# Mutational analysis of a minibinder against a universal stress protein

The target was a universal stress protein from *Candidatus* Nitrosotenuis sp., or possibly one domain of it.

Target sequence: MNVKKILVPLDGSNCSKRALNLAISLAKNKDITISGINVLKIPMVYTNKIKKQAKIFSEIIIDDASETAKRNEIPFKTRIISNGYAGKEIVQYAEKNKFDLIIMGSRGPHPIAEMFLGSIANYVVTKSKIPVMIVK

Starting minibinder (72 residues): QKKSEKFKEILEKIFKKFLKILKKQFESDEFSSISKLYEKMLERMIENGSSAEDLLVAFIVFLIQIKNILKN

A model of the two together, with the target as the first chain:
Amino acid sequence: MNVKKILVPLDGSNCSKRALNLAISLAKNKDITISGINVLKIPMVYTNKIKKQAKIFSEIIIDDASETAKRNEIPFKTRIISNGYAGKEIVQYAEKNKFDLIIMGSRGPHPIAEMFLGSIANYVVTKSKIPVMIVK
Amino acid sequence: QKKSEKFKEILEKIFKKFLKILKKQFESDEFSSISKLYEKMLERMIENGSSAEDLLVAFIVFLIQIKNILKN
Repeated sequence: MNVKKILVPLDGSNCSKRALNLAISLAKNKDITISGINVLKIPMVYTNKIKKQAKIFSEIIIDDASETAKRNEIPFKTRIISNGYAGKEIVQYAEKNKFDLIIMGSRGPHPIAEMFLGSIANYVVTKSKIPVMIVK
Repeated sequence: QKKSEKFKEILEKIFKKFLKILKKQFESDEFSSISKLYEKMLERMIENGSSAEDLLVAFIVFLIQIKNILKN
């Protein structure tokens, strides 16, 4: 497998941070680019002020990942996608942009305690034609 | 304007102190991770001249996130 482009979904959870660290470890001393993606879902019930702050929080999540990649001297690209089901947006983005590997956390920030795989990760594993690595 | 900037500094200190107290009470790795990100968000908003209202709304968003973490 010749991996040059790795996609890492990021949601601020420890699982997603571990996924990023694994991607960085794989990319060290290699010609590999990592892209961090955050899918911002803004419920219709929230006011524009709350939506604005949620977008800023998404920017913080992505910037924190960028700082981690920069400290490790790994080329890092970022993307925030607004409005959409995260699983679908992740798969579509990875396929459209010819990623070789998706590395993602097994669960989001609000895991159901007995669930092995969160709904978004399960969707990505099931629907992706690109190899998916799940990090616990 | 000088009073407004001083008020924002006091508000930031209060938020950071409250976050520190919450971190001690919950001792959750997920809480610690999220609160650290919110501390960065608050610092950036103050540097960018965000209004006091914007800072309060950001704290409300943070409380919503904490509520979701505690629920799970």

The site examined comprised target helical residues from Asn14 to Arg18 and from Lys49 to Glu67, with loop residues Gly12, Ser13, Tyr46 and Gly108 to His110. Nothing was measured experimentally: every structure and outcome below came from a predictive computation.

Each mutant was made from the current lead and compared with it. The starting design, which could not be placed reliably on the target, was the first lead. All mutations were in the binder.

## I34L and M41I

The I34L/M41I mutant was a poorer predicted binder than the starting design. Both mutations kept helix 2 hydrophobic while altering side-chain branching. Neither design docked convincingly, so contacts could not explain the difference.

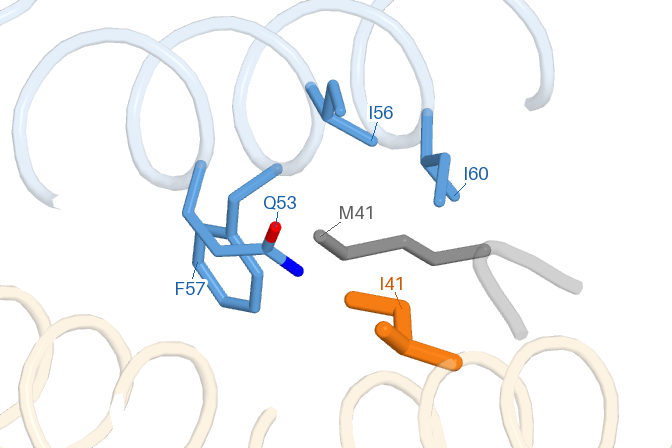
M41I with target Gln53, Ile56, Phe57 and Ile60; in close-ups the old side chain is gray, the new one orange and target residues blue. Throughout, dashed lines are the polar contacts of just the one model drawn; the description keeps to bonds found in a majority of the models.

## M41L

M41L alone ranked worse. Leucine resembles methionine in size but is branched and less adaptable, which may have mattered, although the binding mode remained undefined.

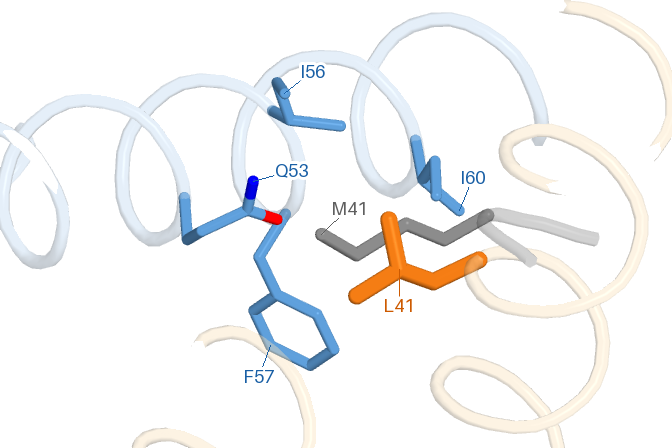
M41L with target Gln53, Ile56, Phe57 and Ile60.

## L37R

L37R was predicted to be harmful. It replaced a hydrophobic side chain in helix 2 with a long, charged one that is costly to bury. The binder's position was still too uncertain to test that explanation.

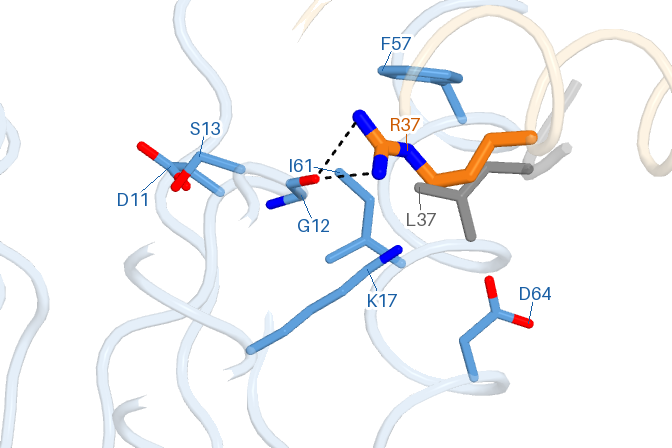
L37R with target residues including Gly12, Lys17, Phe57, Ile61 and Asp64.

## E30Q and L37F

With E30Q and L37F, the modelled interaction got weaker. Helix 2 lost a negative charge and gained an aromatic ring, but without a trustworthy complex the effects could not be separated.

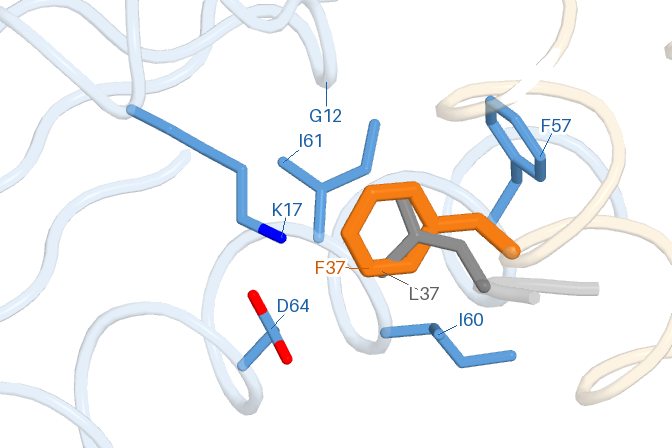
L37F with target Gly12, Lys17, Phe57, Ile60, Ile61 and Asp64.

## D29Y and E30K

The D29Y/E30K mutant ranked worse and was set aside. It exchanged neighboring acidic residues in helix 2 for an aromatic and a basic one, and the binder again found no definite position.

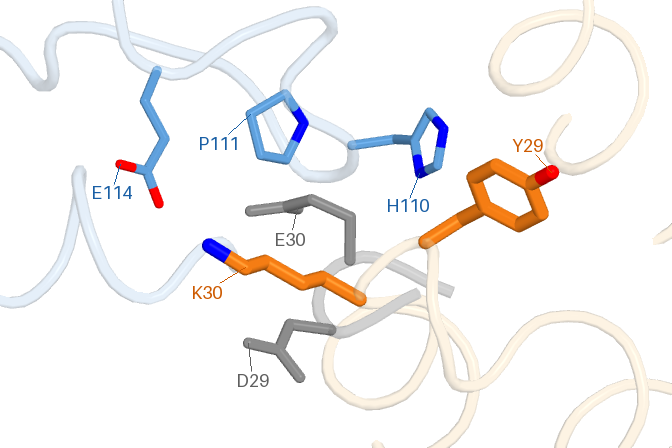
E30K and D29Y with target His110, Pro111 and Glu114, the old binder superimposed on the new pose.

## R44Q and E53K

Combining R44Q with E53K gave a poorer predicted binder. The mutations removed a positive charge from helix 2 and reversed a negative one in helix 3. No dependable contacts were available to interpret.

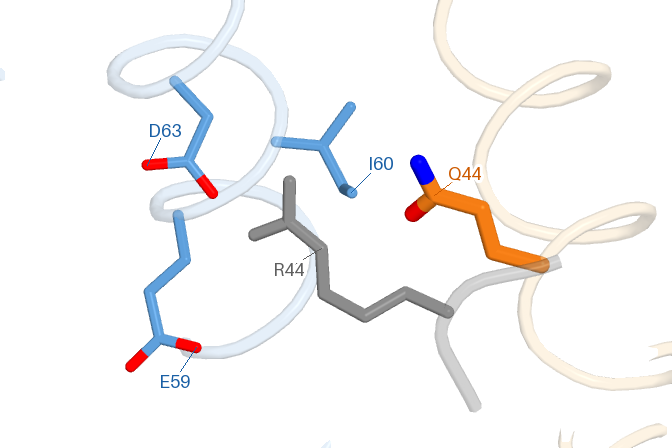
R44Q with target Glu59, Ile60 and Asp63.

## A58S

A58S was predicted to stabilize the complex greatly, and this mutant became the current lead. The binder now adopted a well-defined position, with Ser58 in helix 3 only grazing target Gln53. So marginal a contact did not explain the gain. The added hydroxyl may have acted indirectly, by changing how the binder's helices fitted together.

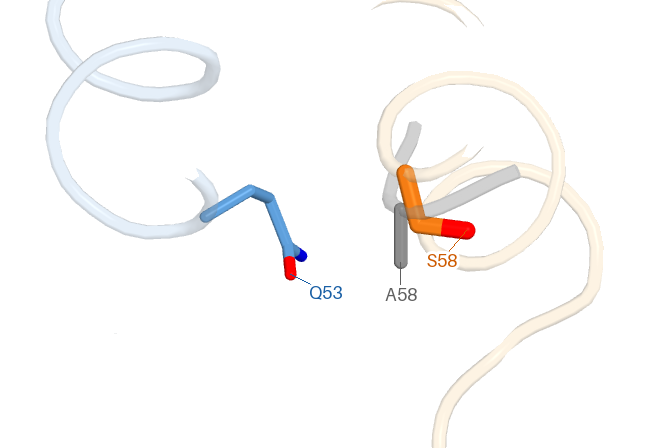
A58S with target Gln53.

## E30D and V57L

The modelled interaction got stronger with E30D and V57L, and both were carried forward. Glu30 had rested against target Pro109. The shorter Asp30 kept that contact, reached target Ser13 and hydrogen-bonded to the backbone of target Asn14. In helix 3, Val57 had met target Lys49, Ile50 and Gln53, whereas Leu57 retained only Lys49.

Elsewhere, binder Ser33 gained a hydrogen bond to target Lys17, and binder Ile34 and Leu37 reached target Phe57 and Ile61, respectively. This suggested closer seating of helix 2, perhaps because a short carboxylate suited the backbone at the start of the target helix, though neither mutation was tested alone.

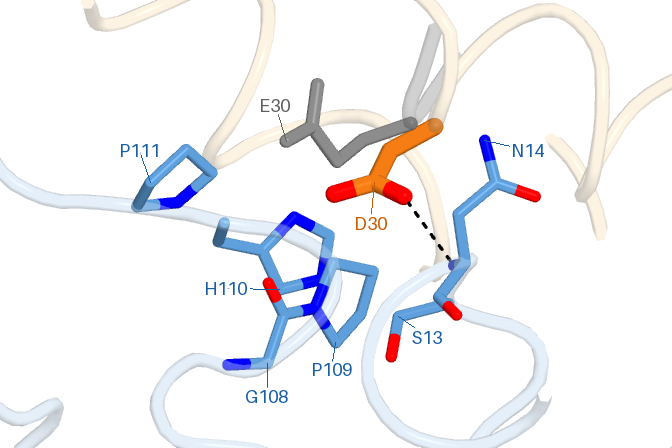
E30D with target Ser13, Asn14 and Gly108 to Pro111.

## D54Y and Q65K

D54Y and Q65K, both in helix 3, were together predicted to destabilize the complex. Tyr54 added target Lys49 to the Gln53 contact made by Asp54. Lys65 stayed against target Phe57, as Gln65 had, and gained a backbone hydrogen bond with target His110. Binder Glu53 settled against target Lys49, but binder Ile34 lost target Phe57. The new contacts apparently did not offset that loss or the added positive charge near the target's lysines, and the pair was dropped.

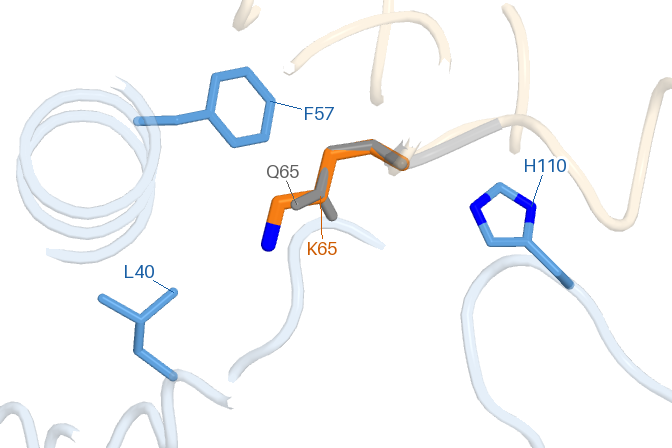
Q65K with target Leu40, Phe57 and His110.

## Y38E and E53V

The Y38E/E53V mutant was a far poorer predicted binder. In the lead, Tyr38 of helix 2 had only brushed target Phe57, while Glu53 formed a salt bridge with target Lys49. The mutant had no reliable placement at all. Valine could not supply the charge pair, and glutamate at position 38 may have disturbed hydrophobic packing; either could have been responsible.

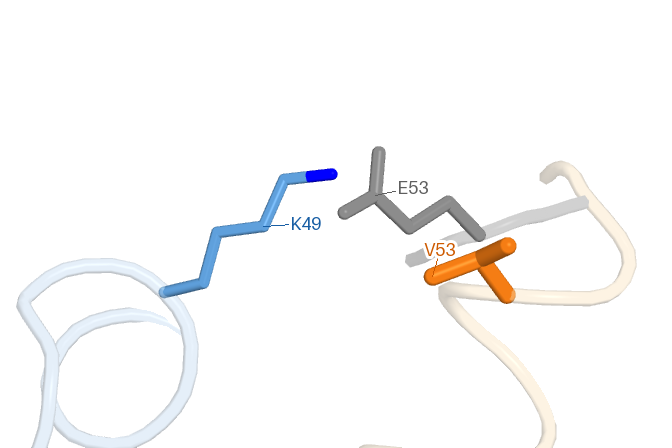
E53V with target Lys49.

## D54E and L57D

D54E with L57D was predicted to be harmless but no more, and the lead was retained. The longer Glu54 traded contact with target Gln53 for a salt bridge with target Lys52. Position 57 shifted from target Lys49 to Ile50 and Gln53. Binder Lys40 also reached target Ile60, and binder Val61 met target Ile50 and Phe57. This edge of the interface appeared able to rearrange without net benefit.

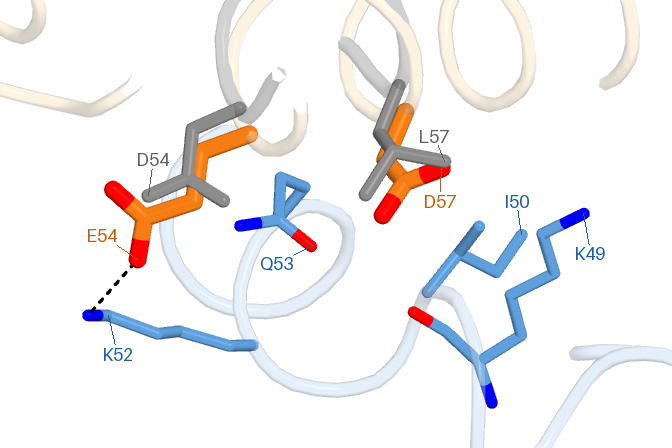
L57D and D54E with target Lys49, Ile50, Lys52 and Gln53.

## D29E and M45L

The mutant carrying D29E and M45L was a better predicted binder and took over as the current lead. Glu29 preserved the backbone hydrogen bond that Asp29 had made with target Asn14, lay against that residue and formed a salt bridge with target Arg18. Further along helix 2, Leu45 lightly touched target Gln53 and Ile56, where Met45 had grazed only Gln53. Binder Glu53 nestled against target Lys49, while binder Asp54 loosened from target Gln53. Glutamate's extra reach toward the arginine was a plausible source of the gain, but it was not isolated.

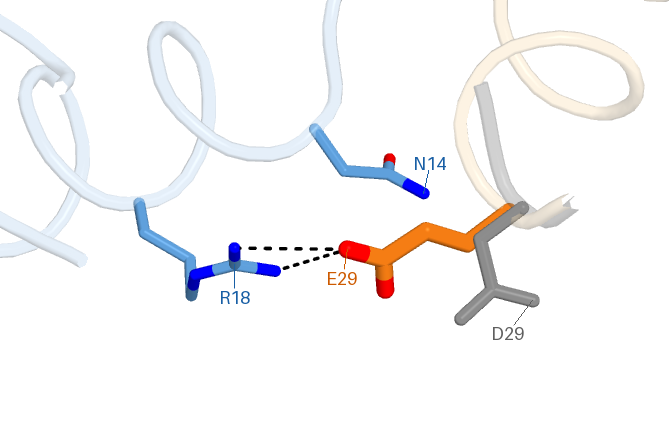
D29E with target Asn14 and Arg18.

## I69L and L70K

I69L and L70K, in the C-terminal loop, were jointly predicted to be helpful and were carried forward. Ile69 had skimmed target Arg107, whereas Leu69 lay against target Pro109, whose ring offers a small nonpolar surface. Position 70 made no lasting contact before or after, so lysine there may simply have suited exposure to solvent. Binder Ile34 lost its contact with target Gly12.

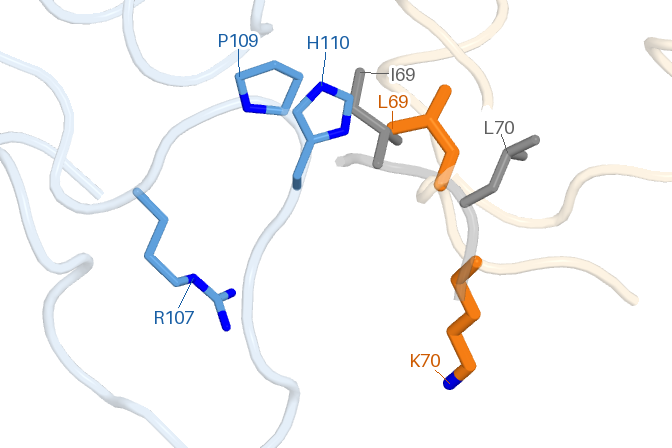
I69L and L70K with target Arg107, Pro109 and His110.

## S33I and M41L

With S33I and M41L, the modelled interaction got much weaker. Ser33 had hydrogen-bonded to target Lys17 and the backbone of target Gly12; Ile33, lacking a hydroxyl, merely leaned on target Asn14. Leu41 kept the methionine's contacts with target Ile56, Phe57 and Ile60 but lost Gln53.

Binder Glu29 lost its salt bridge with target Arg18 and exchanged its backbone hydrogen bond with Asn14 for another hydrogen bond to that residue. Binder Leu37 left target Asp64. New contacts from binder Lys40 and Leu45 apparently could not compensate for the disrupted polar network.

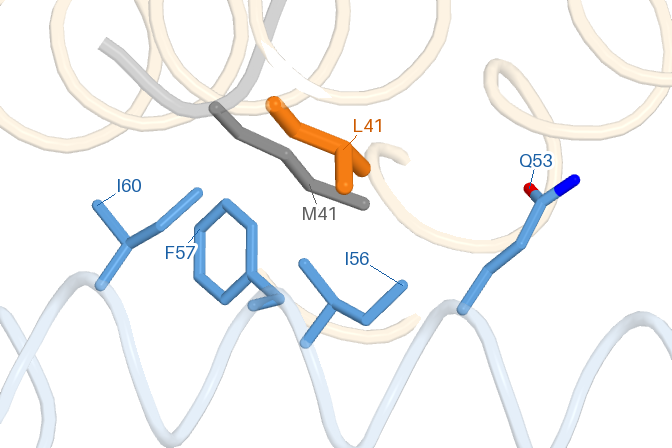
M41L with target Gln53, Ile56, Phe57 and Ile60.

## D54L

D54L on its own ranked far worse than the current lead. Asp54 had been just within reach of target Gln53, while Leu54 pressed against it and made a backbone hydrogen bond. These contacts did not account for the result. Losing a negative charge near target Lys49 and Lys52 may have contributed, as may have been the case with D54Y.

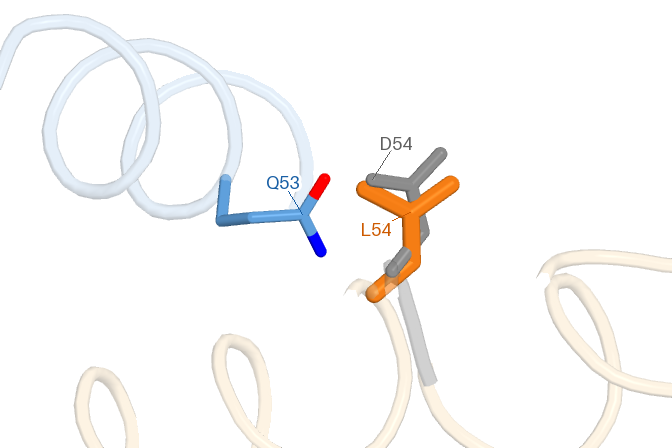
D54L with target Gln53.

## L11V

L11V was predicted to destabilize the complex. Neither side chain at this helix 1 position engaged the target consistently, and binder Ile34 actually gained contacts with target Gly12 and Phe57. The cost was probably internal, since valine is smaller than leucine and less favorable in a helix.

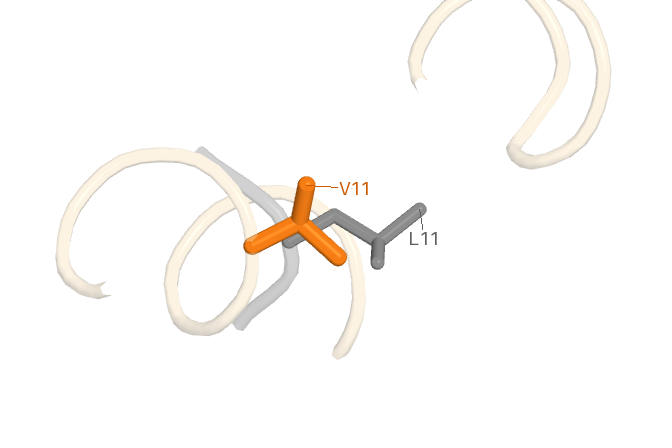
L11V, with no target residue near enough to draw.

## D54E and K71N

Pairing D54E with K71N gave a poorer predicted binder. Glu54 only skirted target Lys52 and Gln53, without the salt bridge seen alongside L57D. Loop position 71 stayed clear of the target as either residue. Binder Ile34 again picked up target Gly12 and Phe57, and the contacts offered no clear reason for the decline.

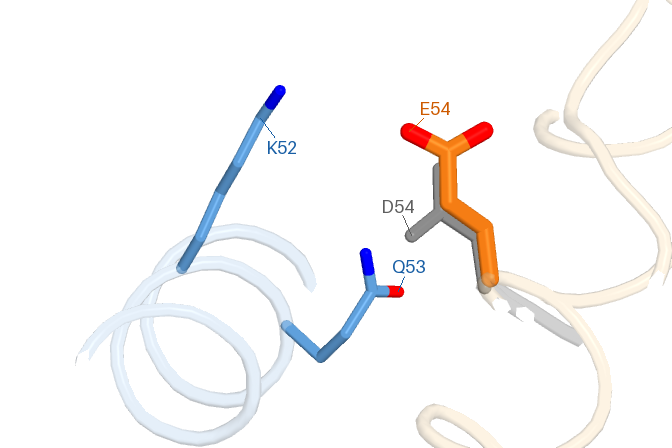
D54E with target Lys52 and Gln53.

## D54E and N68Q

D54E combined with N68Q was predicted to be harmful. Glu54 again made only glancing contact with target Lys52 and Gln53, and binder Ile34 gained the same partners. In the loop, Asn68 had rested on target His110, whereas the longer Gln68 found no stable partner. That loss may have mattered, although D54E could have shared the responsibility.

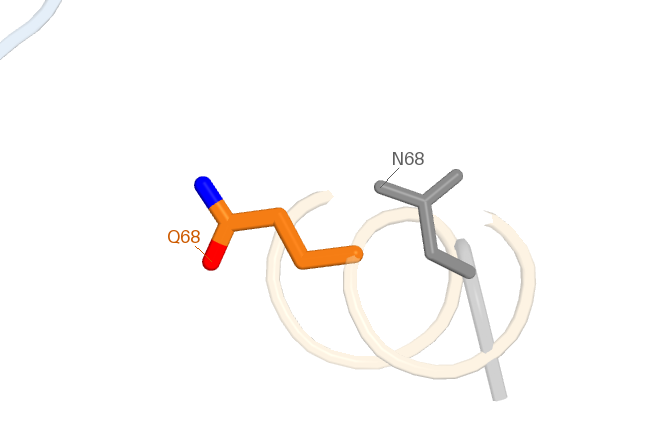
N68Q, with the old binder superimposed on the new pose and no target residue near enough to draw.

## S33I and Y38F

The S33I/Y38F mutant ranked far worse. Ile33 lost the serine's hydrogen bonds and sat loosely by target Gly12, Ser13, Asn14 and Lys17. Phe38 brushed target Phe57 just as Tyr38 had. Binder Lys40 reached target Ile60, but binder Glu29 lost its backbone hydrogen bond with target Asn14, and binder Leu37 left target Asp64. Both S33I mutants thus suffered large, similar losses, implicating that mutation even though it was never tested alone.

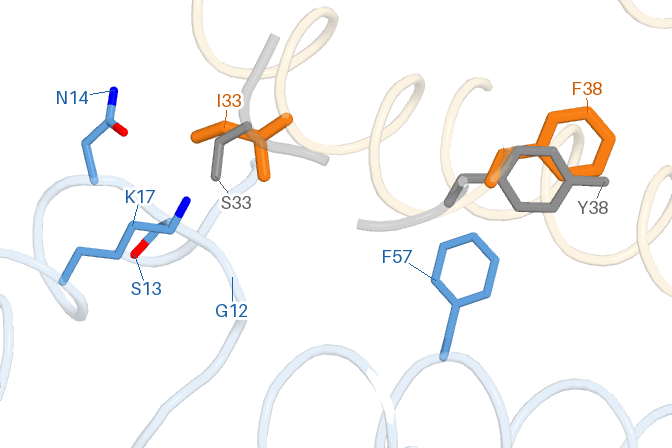
S33I and Y38F with target Gly12, Ser13, Asn14, Lys17 and Phe57.

## The resulting design

The best design combined D29E, E30D, M45L, V57L, A58S, I69L and L70K. It was a far better predicted binder than the starting design, with a confidently modelled interface.

Final sequence: QKKSEKFKEILEKIFKKFLKILKKQFESEDFSSISKLYEKMLERLIENGSSAEDLLLSFIVFLIQIKNLKKN

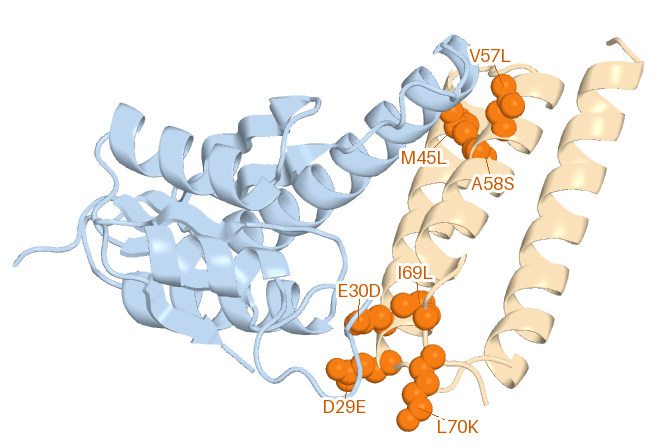
The final complex, with the target pale blue, the binder pale orange and side chains differing from the start as orange spheres.

## What the target wants from a binder

The predictions favored a helix 2 that began with a polar anchor: Glu29 reaching target Arg18, a short Asp30 hydrogen-bonding to target Asn14, and Ser33 bonding to target Gly12 and Lys17. Next came a hydrophobic center, with Leu37 and Met41 covering target Ile56, Phe57, Ile60 and Ile61 between them. Basic Lys40 and Arg44 bordered it, pairing with target Asp64 and Asp63, respectively.

In helix 3, the models favored acidic Glu53 opposite target Lys49, Asp54 beside it, and Ser58 despite its slight contact. Position 57 appeared more tolerant. Nonpolar Val61 met target Gln53 and Ala54, and Ile64 met target Tyr46. Binder Gln65, Asn68 and Leu69 completed the interface at the target's Pro109–His110 loop.

The predictions argued against isoleucine at binder position 33, bulky uncharged residues at 54, branched replacements for Met41, arginine or phenylalanine at 37, removal of the acids at 29, 30 or 53, and valine at 11. Many of these inferences rested on double mutants or uncertain complexes. Extra contacts alone were a poor guide, since several mutants gained them and still ranked worse.